User: A tyrosine on one strand of a secreted Legionellaceae protein lies among the heavy-chain loops of an antibody Fv. What holds this pair together?

Target: MKKWMVLAASLMMSNIHAEQSWCGYKDYFRIYSASHPGAVITRGYSDQDVMLQILGPHSFEITDSYQCHAGYALVTVGDDQNNWCVLDIKDGPLINHPVVHASCNGLRYVSTQYDGFNTYSYTIYLD

Starting Fv: VH: QVQLVQSGAEVKKPGSSVKVSCKASGGDWKRYEFSWVRQAPGQGLEYLGWIIPVVDRTKYNEKFKGRVTITADKSTSTAYMELSSLRSEDTAVYYCARRSIFGFKDAPGGYWGQGTMVTVSS VL: DVVMTQSPLSLPVTLGQPASISCRSSQSLDYSYLGVMLYWFQQRPGQSPRRLIYKVSNRDSGVPDRFSGSGSGTDFTLKISRVEAEDVGVYYCMQDQYSPATFGQGTKLEIK

Predicted starting complex, target first:
Amino acid sequence: MKKWMVLAASLMMSNIHAEQSWCGYKDYFRIYSASHPGAVITRGYSDQDVMLQILGPHSFEITDSYQCHAGYALVTVGDDQNNWCVLDIKDGPLINHPVVHASCNGLRYVSTQYDGFNTYSYTIYLD
Amino acid sequence: QVQLVQSGAEVKKPGSSVKVSCKASGGDWKRYEFSWVRQAPGQGLEYLGWIIPVVDRTKYNEKFKGRVTITADKSTSTAYMELSSLRSEDTAVYYCARRSIFGFKDAPGGYWGQGTMVTVSS
Amino acid sequence: DVVMTQSPLSLPVTLGQPASISCRSSQSLDYSYLGVMLYWFQQRPGQSPRRLIYKVSNRDSGVPDRFSGSGSGTDFTLKISRVEAEDVGVYYCMQDQYSPATFGQGTKLEIK
């Protein structure tokens, strides 16, 4: 079931539903850079309430804790030419998008887009 | 050459707090995680937590349950560890350590400060 | 927390002979694309710890090639092919796969 669509439906129906919970779901992320295809994930960090798993050179997943508290994950991306980003990914937006703040050198954070259609997946675009 | 220089030894009474500093020289402050590890006399190493200053994020060993606070001052390239409600078992050498958050292409890891002895006695 | 168990805790070795230190984790460390976050540190008497090996088998710069690391899953080994006098000290394994990072108890290497 699409996490985003359930949340959006609740909000659009004038808040008839209690606060929806999407905690405990896995959110899947892919990192894409056409300009720097050699940039790969180098490390991951999370606070104690967030489970972060690096699945490949450009993919990872985040699972909130049992308690569904606000938390964060950090994913570092870089290449051997000193091009890098630190992606600070916060949980919990009601608008069904994780909040991504980036600190970068040589790379630039462009956007995070929900991949849509019956998924909990997102693509982070770096330039 | 990168160096981590820690503040001097401290003698504290039970129930008080201590704040140990770790000043980093050289290198790009943005690329590093700073960790704190302690070693009681004659004992092994115990992890306290870390900070990544570029994003101001921290992670703590839950054993310390909010008694530890790790901060950083980017303008002075200095990390701090504060341990509150001190007990005699907190007597230890406290080390700061630095490593790259980009482990594939970084300089060799394992830069450690000289250690700071904290003695808690009544 | 992941418990790291080292053996032996005390390792007397004759100069020039090999040494081997075992480290076992309470759960498998095989669960990351980025590799296994298993590290070895050396602490010479009176000094701060120094990283020797990162990600199981990679020597840090300046670490002699007589040091090697191996292992997978829950079982890891640090080997010294020929022990030298400067190798005296305490050796620690550490995992950083699962928070919090945890160290083994340490293995004290001595020349007998």

Expert: All structures and outcomes here are predictions, untested by experiment. Binder residues are marked HC or LC for heavy or light chain, target residues are unmarked, and numbering is sequential along each chain.

That tyrosine, Y45, meets HC W50, I52 and I101 and hydrogen-bonds to HC E33. Elsewhere, HC R57 forms a salt bridge with D88.

User: What happens with HC W to R at position 50 and V to Y at position 54?

Expert: This variant is predicted to weaken binding. The arginine still touches Y45, and the tyrosine keeps V86 while adding S103, but neighbouring packing is lost, including HC V55 against V86. Either substitution could be responsible.

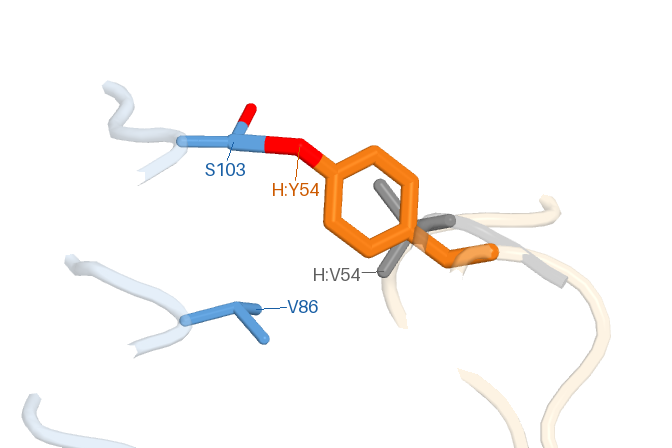
HC V to Y at position 54 near V86 and S103, with the old side chain gray, the new orange and target residues blue. In every panel, a dashed line is a polar contact in that particular model; the discussion ignores those that don't recur across predictions.

User: And HC R to M at position 57 with LC L to S at position 34?

Expert: They are expected to hurt badly. The arginine lies against Y72 and L74 besides pairing with D88, and the leucine covers T42, R43 and I54. The variant cannot be placed reliably, so blaming lost charge or packing is an inference.

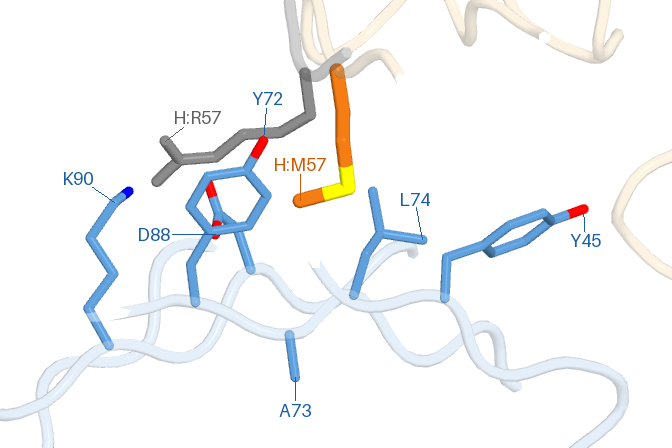
HC R to M at position 57, with Y72, L74, D88 and K90.

User: What about HC E to W at position 33 and R to L at position 99?

Expert: Predicted binding is about unchanged, so the baseline stays. Tryptophan trades the Y45 hydrogen bond for contact with R43, and leucine removes a positive charge near R43. Those possible gains may offset HC I52 and I101 leaving Y45.

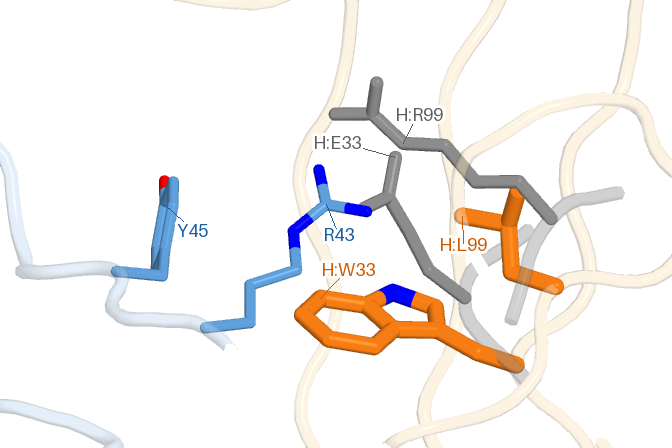
HC E to W at position 33 and R to L at position 99, with R43 and Y45.

User: Suppose we take HC F to G at positions 102 and 104, plus LC Y to Q at position 31?

Expert: That is expected neither to help nor to hurt, and is not kept. The rings' contacts with T76, W84, V86, V40 and T42 vanish, as does the tyrosine's faint touch on Q53. The binder shifts, perhaps compensating as HC E33 pairs with R43 and HC D28 hydrogen-bonds to W84.

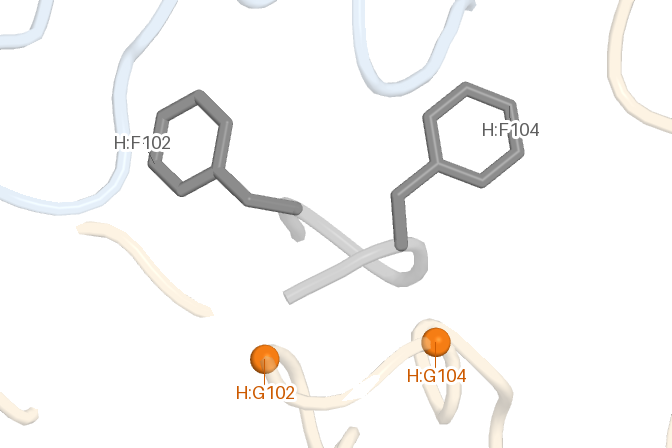
HC F to G at positions 102 and 104, with the old binder overlaid on the new pose.

User: How do HC K to F at position 30 and LC Y to L at position 33 fare?

Expert: They are predicted to destabilize the complex. Phenylalanine loses the lysine's contact with W84. The tyrosine spans I54, G56 and P57, whereas leucine reaches only G56, suggesting that a broad ring fits this patch better.

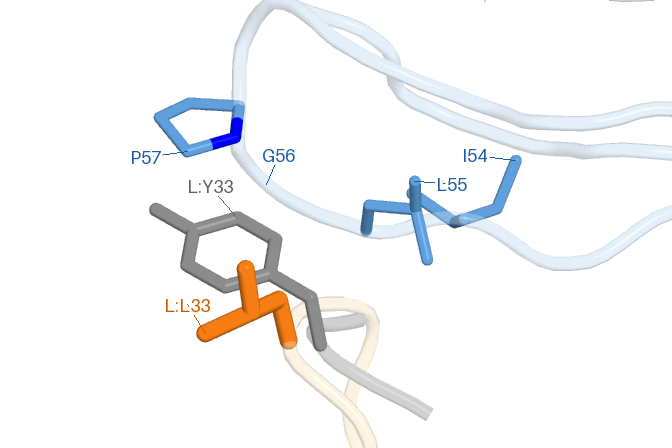
LC Y to L at position 33, with I54, G56 and P57.

User: And HC K to W at position 30 with LC Y to S at position 31?

Expert: Little change in binding is predicted, and the baseline stands. Neither new residue holds a target contact, while HC I101 gains a backbone hydrogen bond to T42. The lysine's W84 contact looks dispensable, which points toward LC Y33 in the previous variant.

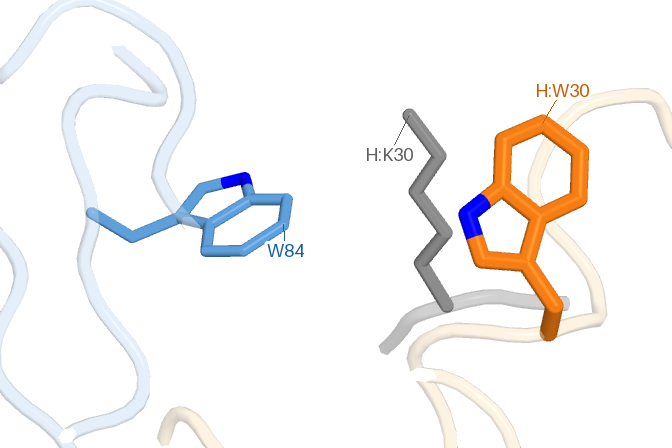
HC K to W at position 30, with W84.

User: What of HC V to I at position 54 and F to L at position 104?

Expert: This pair is predicted to strengthen binding and becomes the baseline. Isoleucine meets W84 and S103 instead of V86. Leucine keeps V40 but releases T42, which hydrogen-bonds to the HC I101 backbone. That bond also appears in the preceding neutral variant, so a better hydrophobic fit may matter more.

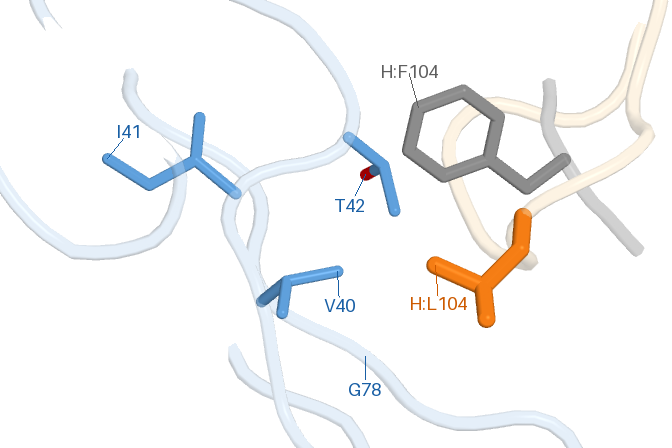
HC F to L at position 104, with V40 and T42.

User: From there, HC R to Y at position 31 and E to T at position 33?

Expert: Binding is predicted to weaken sharply, and no dependable pose emerges. In the baseline, the arginine only grazes N82 and W84, while the glutamate rests on Y45 and hydrogen-bonds to it, making it the likelier loss.

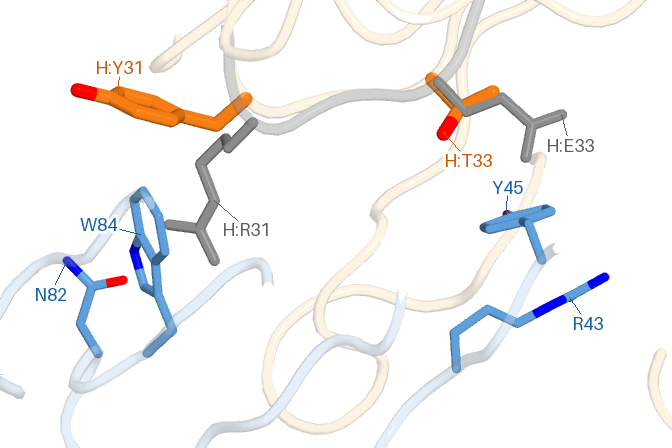
HC R to Y at position 31 and E to T at position 33, with R43, Y45, N82 and W84.

User: How about HC E to Y at position 33, HC T to V at position 58 and LC Y to H at position 33?

Expert: Together they are predicted to destabilize the complex greatly. The new tyrosine hydrogen-bonds to R43 instead of Y45, HC I52 also leaves Y45, and valine lacks the threonine's backbone bond to Y72. Histidine keeps G56 and P57 and adds V40 and I41, apparently without making up the difference.

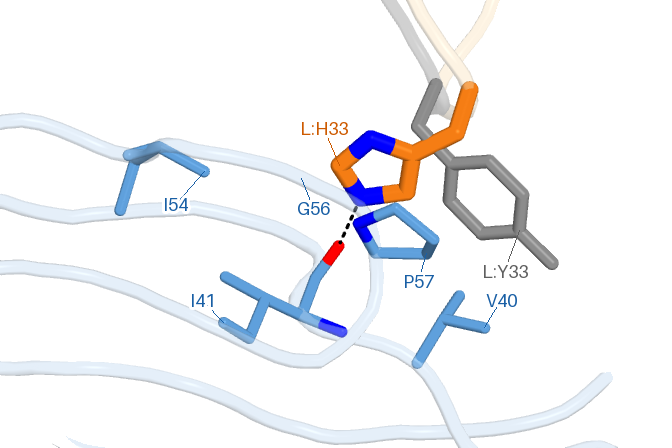
LC Y to H at position 33 near V40, I41, G56 and P57, with the old binder overlaid on the new pose.

User: And HC W to P at position 50 with G to A at position 103?

Expert: These are expected to hurt. Proline still touches Y45, but HC I101 no longer does, and alanine loses the glycine's slight contact with T42 and D79. Proline may cover Y45 less well than tryptophan, or either substitution may strain the backbone.

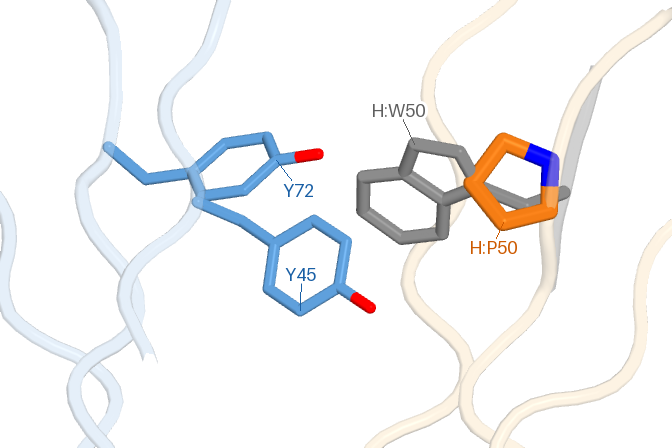
HC W to P at position 50, with Y45 and Y72.

User: What follows from HC R to S at position 57, HC K to Q at position 59 and LC Y to I at position 33?

Expert: They are predicted to weaken binding severely. Serine cannot form the D88 salt bridge, glutamine exchanges a hydrogen bond to the S46 backbone for contact with Y72, and isoleucine gains I54 but loses P57. The missing charge pair is a plausible cause, though not isolated.

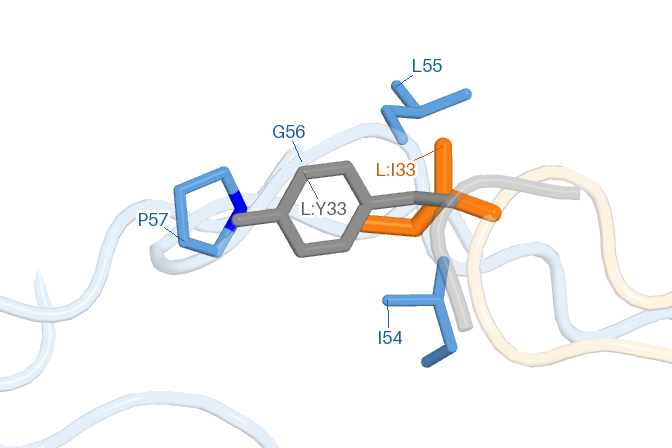
LC Y to I at position 33, with I54, G56 and P57.

User: And HC I to L at position 52 with R to E at position 57?

Expert: This variant is expected to hurt greatly. Glutamate puts a negative charge beside D88, probably turning attraction into repulsion. The binder shifts, and both the leucine and HC E33 lose contact with Y45.

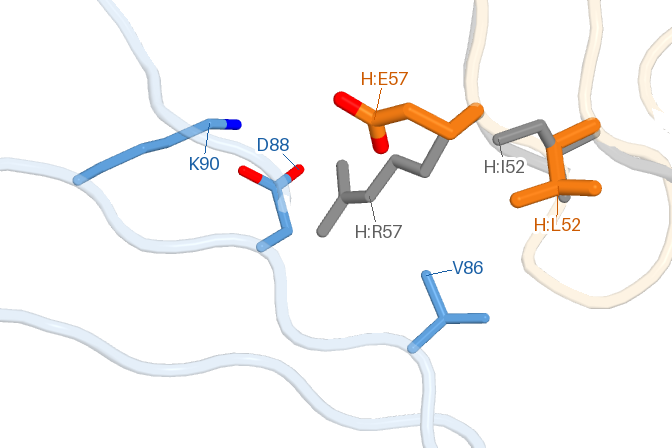
HC R to E at position 57 and I to L at position 52 near V86, D88 and K90, with the old binder overlaid on the new pose.

User: What about HC R to Y at position 31, R to E at position 99 and F to L at position 102?

Expert: These are predicted to stabilize the complex and join the baseline. Tyrosine settles against W84 and V86. Glutamate makes no lasting contact, but removes a positive charge near R43. Leucine keeps W84 and gives up T76 and V86, while the backbones of HC S100, L102 and G103 now hydrogen-bond to R43. Reduced repulsion may let the loop close around it.

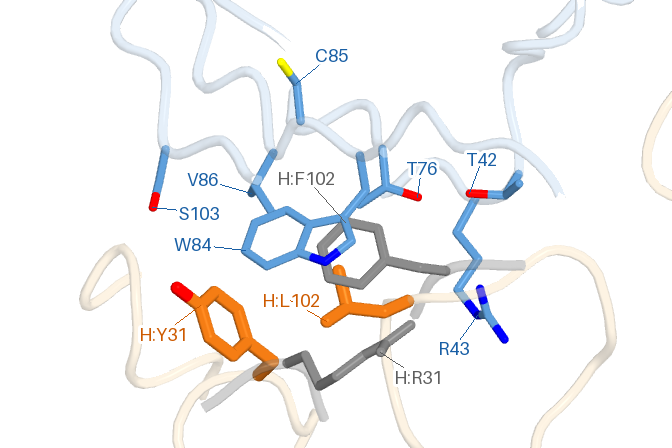
HC F to L at position 102 and R to Y at position 31, with R43, T76, W84 and V86.

User: And HC W to F at position 29 with S to P at position 100?

Expert: They are expected to help, and both are kept. Neither aromatic residue steadily touches the target, proline retains the backbone bond to R43, and HC I101 loses V86. The contacts do not explain the gain, although proline might stiffen the loop usefully.

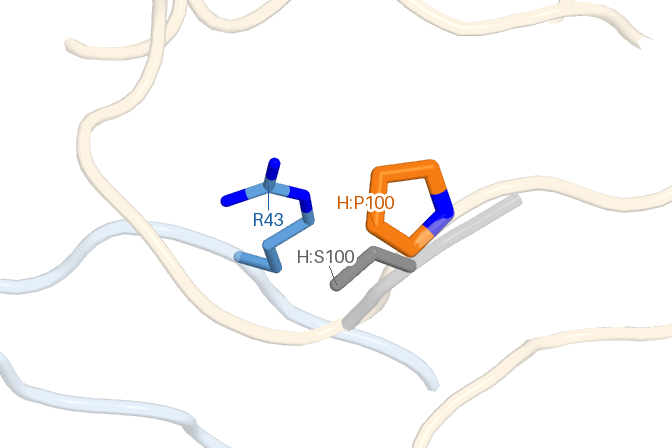
HC S to P at position 100, with R43.

User: Which design comes out best, and what does this target want?

Expert: That last variant is best, with far stronger predicted binding than the start: VH: QVQLVQSGAEVKKPGSSVKVSCKASGGDFKYYEFSWVRQAPGQGLEYLGWIIPIVDRTKYNEKFKGRVTITADKSTSTAYMELSSLRSEDTAVYYCAREPILGLKDAPGGYWGQGTMVTVSS VL: DVVMTQSPLSLPVTLGQPASISCRSSQSLDYSYLGVMLYWFQQRPGQSPRRLIYKVSNRDSGVPDRFSGSGSGTDFTLKISRVEAEDVGVYYCMQDQYSPATFGQGTKLEIK

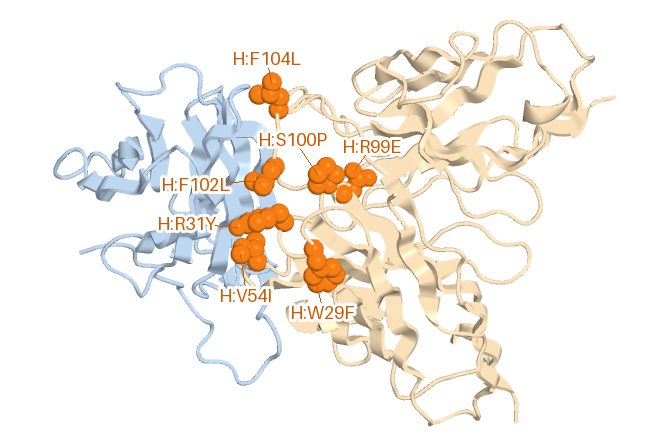
The final complex, with the target pale blue, the binder pale orange and side chains changed from the start as orange spheres.

Substitutions come in groups here, so individual preferences are inferred. The predictions favor enclosing Y45 with HC E33 and the hydrophobic HC W50, I52 and I101, and facing D88 with positively charged HC R57. They favor aromatic rings over the flanking patches, HC Y31 on W84 and V86 and LC Y33 on G56 and P57, with LC L34 packing nearby. For R43, they favor backbone hydrogen bonds from a heavy-chain loop carrying P100, G103 and leucines at 102 and 104.

Avoid replacing HC R57 or W50, or LC Y33, since every variant doing so is expected to hurt. Treat HC E33 cautiously, as only its change to tryptophan, alongside HC L99, is tolerated. Keep negative charge away from D88 and, probably, positive charge away from R43.